Tuning an antibody Fv against a DUF3168 domain-containing protein

Target, a DUF3168 domain-containing protein from Anaerotignum: MLQNDLYQLLAKTGLDVYFYQTEEPVSPPYVVYLRDGTASWGSDDRNFIRKDSYIVEFYSVKQDAENQGKIETLLDSAGINYTTVESYLQDEGLYMVAFYFDIVRKV

Starting Fv: VH: QITLKESGPTLVKPTQTLTLTCTVSGFSLTDYIVHWIRQPPGKALEWLGVIYLNGNKNYNAAFMSRLTITKDNSKNQVVLTMNNMDPVDTATYYCARMDGTTSILDYWGQGTLVTVSS VL: DIQMTQSPSSLSASVGDRVTITCKASQDIKEYVAWYQQKPGKAPKLLIYDADIRATGVPDRFSGSGYGTDFTFTISSLQPEDIATYFCQQDKLYPFTFGQGTKLEIK

Folding the sequences together gives this model.
């Protein structure tokens, strides 16, 4: 269970963190996080447990193992299992590492 | 007790600049991000923008040319500045706190009515 | 921008009645809808989030459902204190957008 909210956790990296999008120009490196759906368990009338799926996107000009490692360390310390997908965004000139994971909470 | 309170002028003339202050208590601006929302009389709420912990912002494109959001963590204040006010900007202005996990606006200020007229 | 179209615009019902309000999004927002109660001169109060989860302290008579573009908010047994305007909000992506509201009166 995550003790602090996800934004607060990601902000501990020292990177700029945004929810969903960056409409103003921002300088790499930075992080964007977004919600990717939910699942619920409970009785017919109530849900007791919710699983929230997230995508955390790390953007950088060059491959940046140091800052990627900061994100990995924070997710590991929170007990969050994740998978990664790496991409190069030719139109933006940026590398992107996407972290996929779930957070379970009691509702 | 978590509270947000909007303060500032209640009457502004057309073309003037509006400045509103949101003062928070019961939580820290180093831990939670704050949004500004307004409600024109008898109309739906309109989202204006958000300020993040590090001071970066997202603005609604409809307002971004004349909107600035800043904050002072030590004073527990978030400040909205809107240039070139027009009578259509008459509204109740709210600040609200966001839960960074669920993205819900879980606590709202009571709001302050700003009237723009000659 | 995602438009949220709410119906009906006003509704009159008796104490004990079941009340249903609908909200339609202009594009797929998954379950990312919230429902608010707003009394005259007061700030909105969150009742339902993620389409079907009651906020803390909200009575069981308030419920929500839906996925994608069509969402329903229900009061199972109307109480006198439920006189208010109710509206939906999508929080899937910026700008957050709101329904026009449903004014609920007790006859």
């Amino acid at each position: 269970m995550l003790q602090n909210d996800l934004y607060q956790l990601l902000a501990k990296t020292g990177l700029d963190v945004y929810f969903y999008q960056t409409e103003e120009p921002v300088s790499p490196p930075y992080v964007v996080y977004l919600r990717d759906g939910t699942a619920s368990w409970g009785s017919d009338d109530r849900n007791f447990i919710r699983k929230d799926s997230y995508i955390v996107e790390f953007y950088s000009v060059k491959q940046d193992a140091e800052n990627q490692g900061k994100i990995e360390t924070l997710l590991d310390s929170a007990g969050i299992n994740y998978t990664t997908v790496e991409s190069y965004l030719q139109d933006e000139g940026l590398y992107m590492v996407a972290f996929y994971f779930d957070i379970v909470r009691k509702v | 007790q978590i509270t947000l309170k909007e303060s500032g002028p209640t009457l502004v003339k057309p073309t003037q600049t509006l400045t509103l202050t949101c003062t928070v208590s019961g939580f820290s601006l180093t831990d939670y991000i704050v949004h500004w929302i307004r409600q024109p009389p008898g109309k739906a709420l309109e989202w204006l923008g958000v300020i993040y912990l590090n001071g970066n912002k997202n603005y609604n494109a409809a307002f971004m040319s004349r909107l600035t959001i800043t904050k002072d963590n030590s004073k527990n204040q978030v400040v909205l500045t809107m240039n070139n006010m027009d009578p259509v900007d008459t509204a109740t202005y709210y600040c609200a706190r966001m839960d960074g996990t669920t993205s819900i606006l879980d606590y709202w200020g009571q709001g302050t009515l700003v009237t723009v007229s000659s | 921008d995602i438009q949220m179209t709410q119906s009906p615009s006003s509704l009159s019902a008796s104490v004990g009645d079941r009340v249903t309000i609908t909200c339609k999004a202009s594009q797929d927002i998954k379950e990312y809808v919230a429902w608010y109660q707003q009394k005259p001169g007061k700030a909105p109060k969150l009742l339902i989030y993620d389409a079907d989860i009651r906020a803390t302290g909200v009575p069981d008579r308030f419920s929500g459902s839906g996925y994608g573009t069509d969402f329903t908010f229900t009061i199972s047994s109307l109480q006198p204190e439920d006189i208010a305007t109710y509206f939906c909000q999508q929080d899937k992506l910026y700008p957050f957008t709101f329904g026009q509201g449903t004014k609920l009166e007790i006859k």

Residues are numbered sequentially along each chain. The VH loops meet target Asp5 to Gln8 and the stretch from Asp16 to Gln21, sharing target Phe19 with VL. The VL loops also cover target Arg35 to Thr38, Arg50 and Arg105. All structures and effects on binding here are computed, not measured.

(1) Q: Is VH T102V likely to gain or lose affinity? A: Likely neither, so the starting design remains the current lead. This CDR-H3 residue hydrogen-bonds to target Arg35 through its backbone. Valine keeps that bond and adds packing against the arginine, suggesting that the threonine hydroxyl is dispensable.

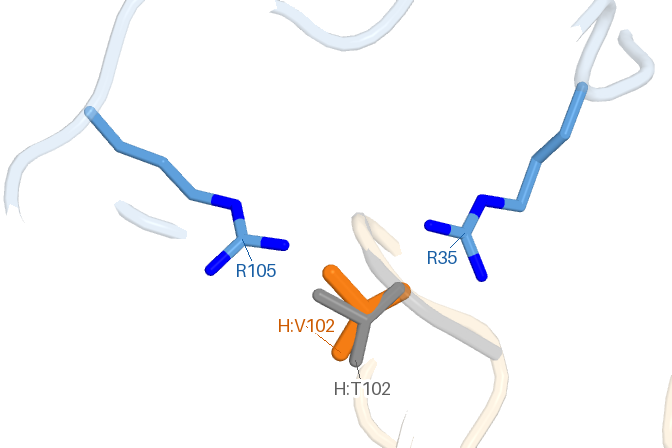
VH T102V with target Arg35 and Arg105, showing the old side chain in gray, the new in orange and target residues in blue. Here and below, any dashes link polar atoms that lie close in one sampled model; a bond that most other predictions lack is treated as absent in the text.

(2) Q: If we introduce VH Y52V, should the binder improve? A: No, expect a steep decline. In CDR-H2, Tyr52 lies against target Tyr7 and Tyr18 and hydrogen-bonds to the Phe19 backbone. The candidate cannot be placed reliably, but valine probably lacks both the reach and the hydroxyl this role needs.

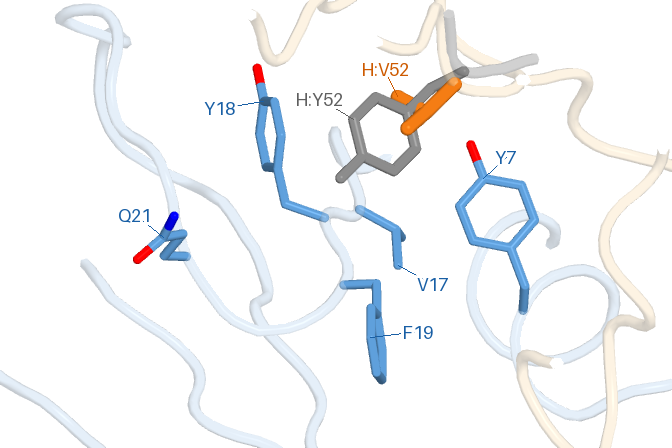
VH Y52V, overlaid on the earlier design's pose, with target Tyr7, Tyr18 and Phe19.

(3) Q: Where does VH N56I stand relative to the current lead? A: Behind it in predicted binding. Asn56 in CDR-H2 both packs against target Tyr18 and hydrogen-bonds to it. An isoleucine side chain cannot make that bond, a plausible cause, although its own contacts are uncertain.

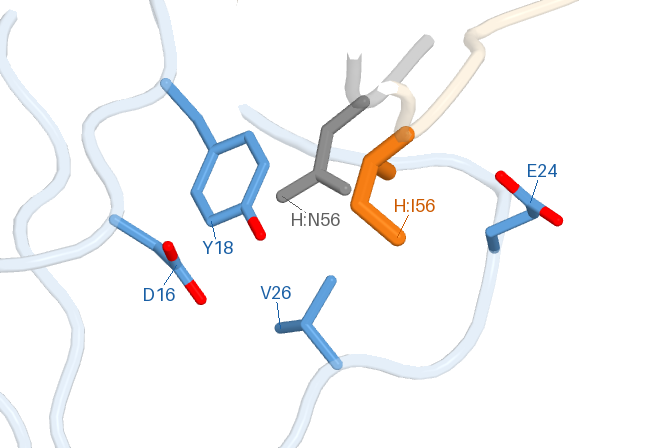
VH N56I with target Asp16 and Tyr18.

(4) Q: Might VH T101L bind more poorly? A: Yes, poorer binding is expected. Thr101 in CDR-H3 touches target Asp5, hydrogen-bonds to the Leu6 backbone and uses its own backbone to bond to target Tyr54. No dependable pose emerges for leucine, whose bulk and missing hydroxyl may disrupt this network.

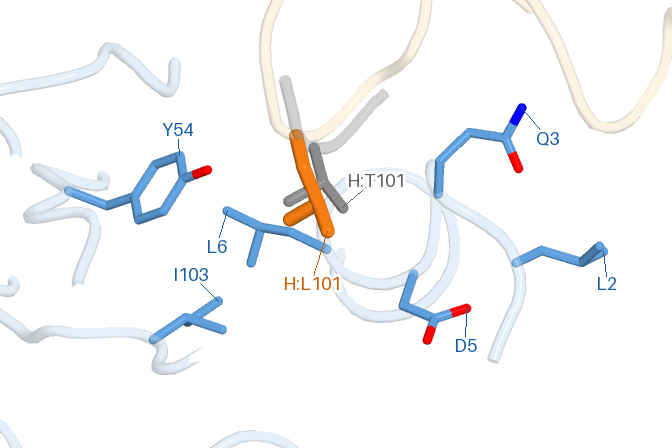
VH T101L with target Asp5, Leu6 and Tyr54.

(5) Q: Is VH G100M likely to gain or lose affinity? A: Likely to lose it. The backbone of Gly100 in CDR-H3 hydrogen-bonds to target Asp5 and Tyr33. So close an approach may leave little room for a side chain, though the modelled complex is too uncertain to confirm this.

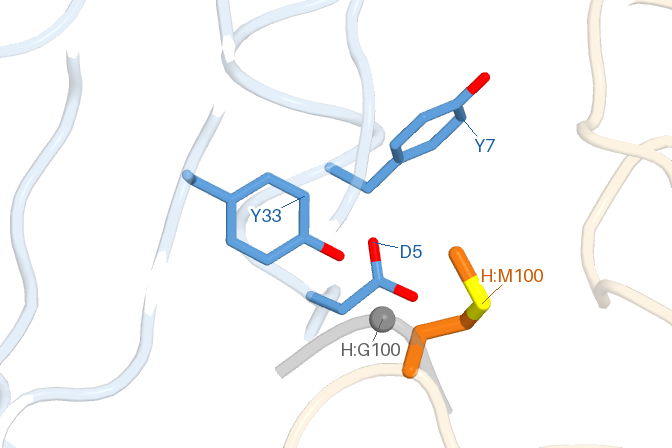
VH G100M with target Asp5, Tyr7 and Tyr33.

(6) Q: Should we expect VL D91Y to improve the binder? A: No, expect no meaningful change. Asp91 in CDR-L3 only grazes target Phe19, and tyrosine only grazes target Arg35. Neither makes a substantial contact, and the starting design still leads.

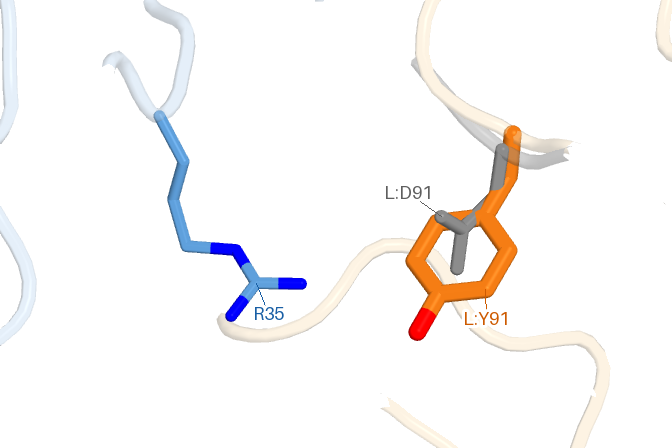
VL D91Y with target Arg35.

(7) Q: How does VH L53P compare with the current lead? A: It is predicted to be far ahead, and takes the lead. Proline keeps leucine's packing against target Tyr7 but loses the backbone hydrogen bond to it. Elsewhere, VH Met64 now meets target Glu24, and VH Thr101 settles against target Leu6 and Tyr54. Proline may stiffen CDR-H2 in a favorable shape, since its own contacts do not explain the gain.

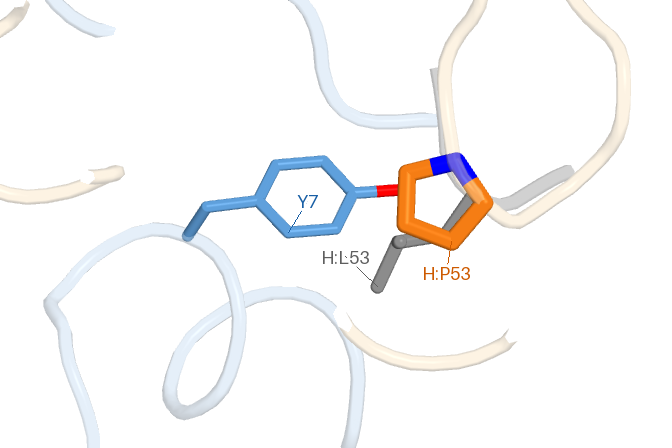
VH L53P with target Tyr7.

(8) Q: Might adding VL A55H weaken binding? A: No, predicted binding is similar, and alanine stays. Neither residue makes a lasting contact with the target from this CDR-L2 position.

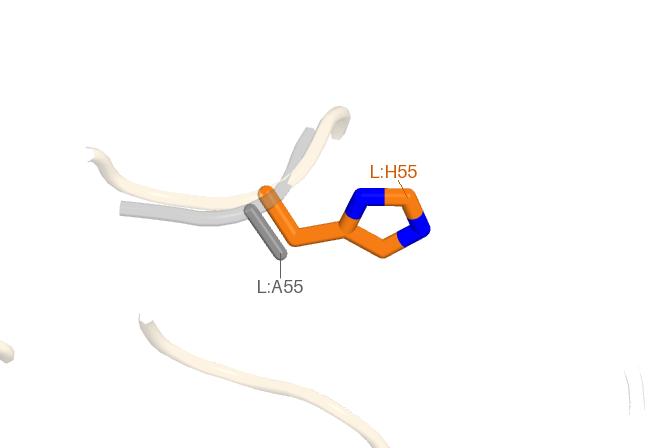
VL A55H, with no target residue near enough to draw.

(9) Q: Is VL D91N likely to gain or lose affinity? A: Likely to gain, and it joins VH L53P in the current lead. Aspartate here brushes target Phe19 and Arg35, while asparagine brushes only Phe19. These faint contacts leave the gain unexplained, and charge removal alone seems insufficient, because neutral tyrosine makes no difference in the starting design.

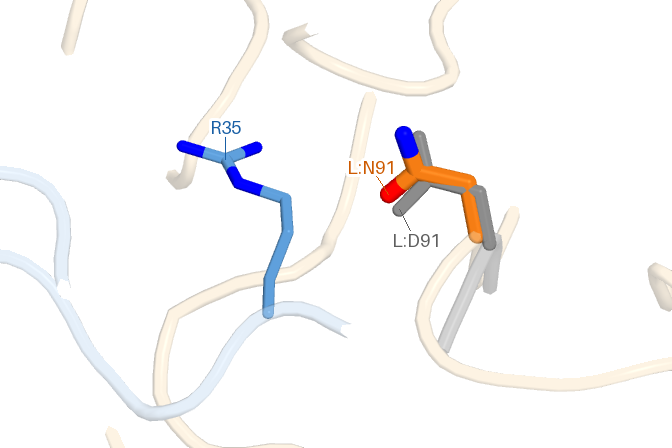
VL D91N with target Arg35.

(10) Q: If we introduce VL L93G, should the binder improve? A: Yes, improvement is expected, and the mutation is carried forward. Leu93 in CDR-L3 rests on target Tyr20, whereas glycine hardly reaches Phe19 or Tyr20. A gain despite reduced contact suggests that the loop benefits from extra room or backbone freedom.

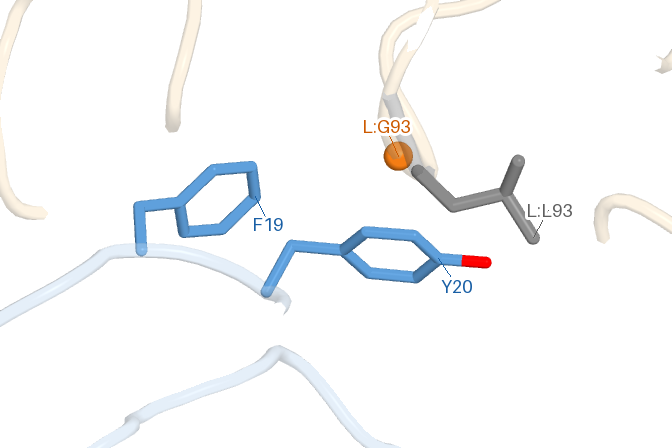
VL L93G with target Phe19 and Tyr20.

(11) Q: Where does VL Y94W stand against the current lead? A: Level in predicted binding, so tyrosine stays. Both rings pack against target Phe19 and Tyr20 from CDR-L3. Tryptophan adds a hydrogen bond to the Phe19 backbone without evident benefit, so either aromatic seems to serve.

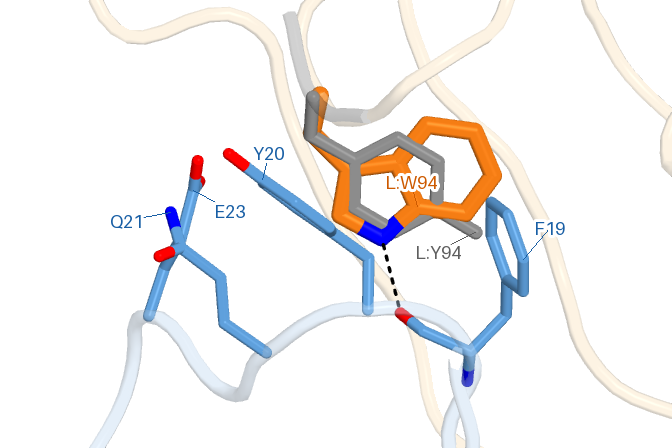
VL Y94W with target Phe19, Tyr20 and Gln21.

(12) Q: Might VL Y32F bind more poorly? A: No, similar binding is expected, and the current lead stands. Phenylalanine preserves this CDR-L1 residue's packing against target Arg35 and Gly37 but loses the hydrogen bond to the Gly37 backbone. A new bond from VL Lys30 to the backbone of target Asp36 may compensate, or the ring may simply matter more than its hydroxyl.

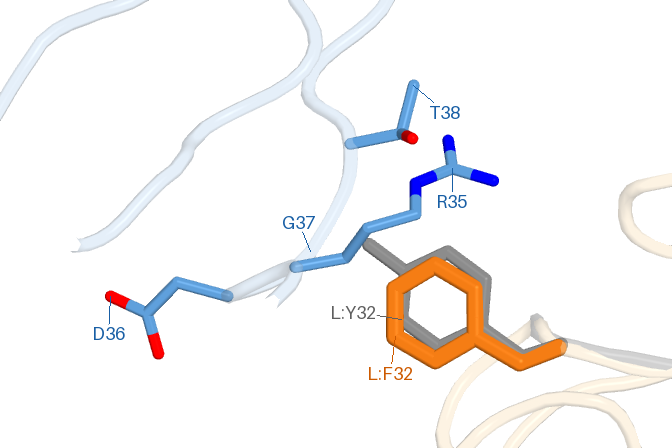
VL Y32F with target Arg35, Asp36 and Gly37.

(13) Q: Is VL G93D likely to gain or lose affinity? A: Likely to lose, so glycine stays. Aspartate packs against and hydrogen-bonds to target Tyr20, which glycine scarcely touches. Leucine and aspartate both make more contact yet trail glycine, supporting the idea that a side chain here costs more than it returns.

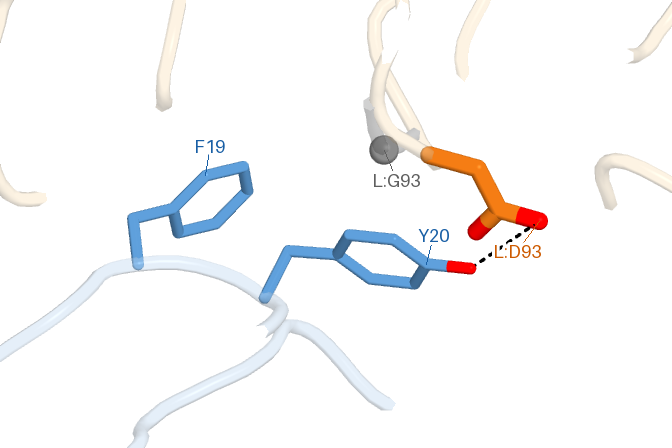
VL G93D with target Phe19 and Tyr20.

(14) Q: Should we expect VL D50N to improve the binder? A: No, expect little change, and aspartate stays. Asp50 in CDR-L2 forms salt bridges with target Arg35 and Arg105 but sits near the like charge of target Asp52. Asparagine only skims these residues, so lost attraction and relieved repulsion may roughly cancel.

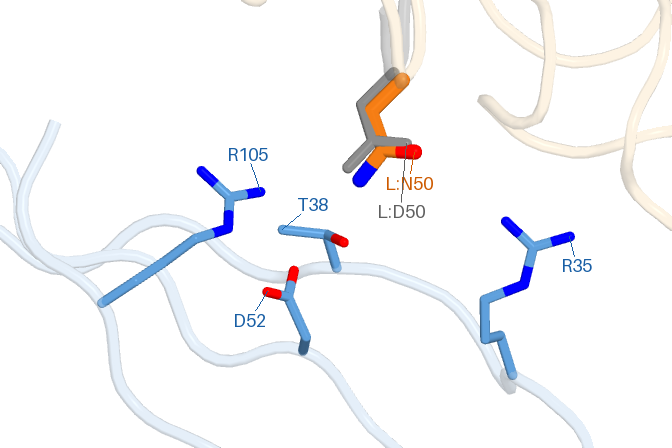
VL D50N with target Arg35, Asp52 and Arg105.

(15) Q: Where does VH G100T stand relative to the current lead? A: Far behind in predicted binding. Threonine keeps the backbone bond to target Tyr33, bonds to Asp5 through its side chain instead of its backbone, and presses on Tyr7. Nearby contacts rearrange: VH Asp31, Ile33 and Asn54 lose their links to target Gln8, Tyr7 and Asp16, respectively, while others form. As with methionine, crowding is a plausible cause.

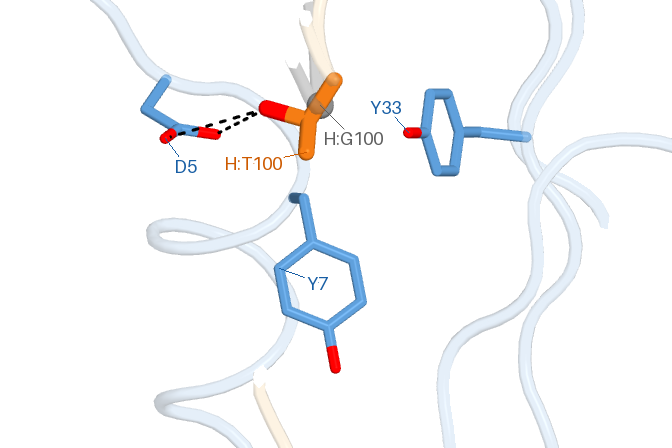
VH G100T with target Asp5, Tyr7 and Tyr33.

(16) Q: Might VH N56R bind more poorly? A: No, it is predicted to bind better, and becomes the current lead. Before the mutation, Asn56 hydrogen-bonds to target Asp16 and Tyr18 and packs against Tyr18. Arginine keeps that packing and lies along target Asp16 and Glu23, forming salt bridges with them. A long, positive side chain appears to suit this acidic patch, which could also explain why nonpolar isoleucine fares poorly.

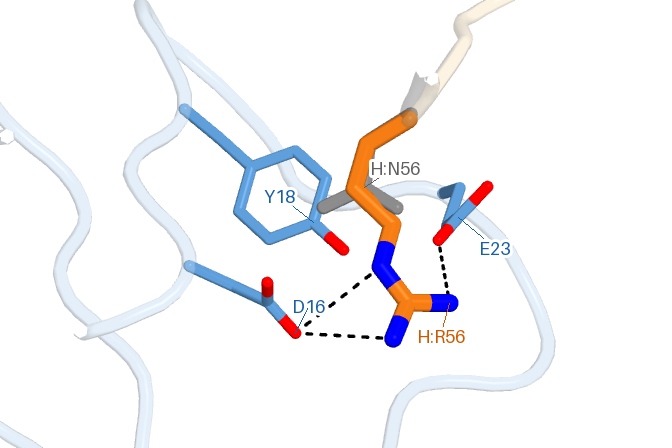
VH N56R with target Asp16, Tyr18 and Glu23.

(17) Q: Is VL E31H likely to gain or lose affinity? A: Likely neither, so glutamate stays. Glu31 in CDR-L1 rests against target Gly37 and Thr38 and hydrogen-bonds to the Thr38 backbone and side chain. Histidine keeps the Gly37 contact but bonds to target Asp52 instead, apparently an even trade.

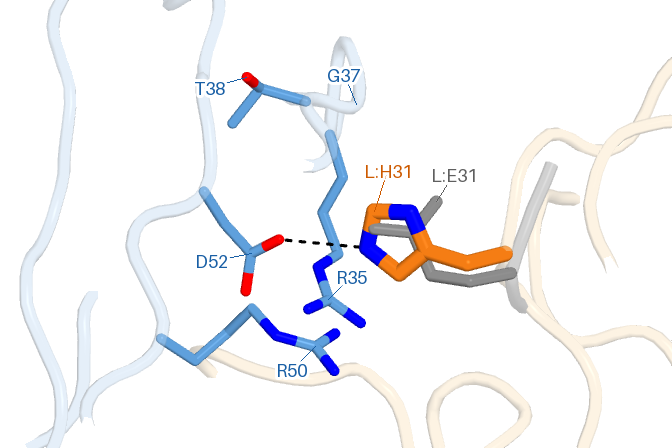
VL E31H with target Gly37, Thr38 and Asp52.

The best design overall carries VH L53P/N56R and VL D91N/L93G. It is predicted to bind far better than the start, and its interface is modelled with confidence.

Final Fv: VH: QITLKESGPTLVKPTQTLTLTCTVSGFSLTDYIVHWIRQPPGKALEWLGVIYPNGRKNYNAAFMSRLTITKDNSKNQVVLTMNNMDPVDTATYYCARMDGTTSILDYWGQGTLVTVSS VL: DIQMTQSPSSLSASVGDRVTITCKASQDIKEYVAWYQQKPGKAPKLLIYDADIRATGVPDRFSGSGYGTDFTFTISSLQPEDIATYFCQQNKGYPFTFGQGTKLEIK

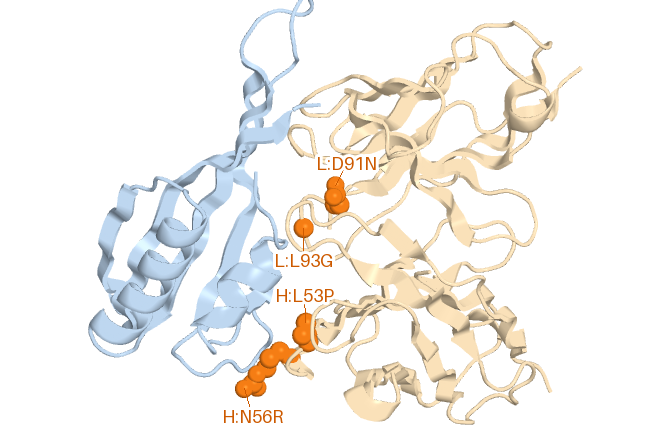
The whole final complex, with the target pale blue, the binder pale orange and side chains that differ from the start as orange spheres.

What does this target want from a binder? In CDR-H2, the predictions favor tyrosine at VH 52 against target Tyr7 and Tyr18, proline at VH 53 beside target Tyr7, and arginine at VH 56 to pair with target Asp16 and Glu23. In CDR-H3, they favor glycine at VH 100 and a small, polar threonine at VH 101, which hydrogen-bond to the surface around target Asp5 and Leu6.

On VL, they favor asparagine at 91 and glycine at 93, although neither makes much contact. Aromatic rings at VL 32 and 94 cover target Arg35 and Phe19, respectively, with some latitude in the choice of ring. The mutations tried at VL 31, 50 and 55 and at VH 102 are tolerated but bring no clear gain.

The predictions argue against adding a side chain at VH 100, putting leucine or aspartate at VL 93, or replacing the hydrogen-bonding residues at VH 52, 56 and 101 with aliphatic ones. Extra contacts alone are a poor guide to predicted binding here, and loop fit appears to matter as well.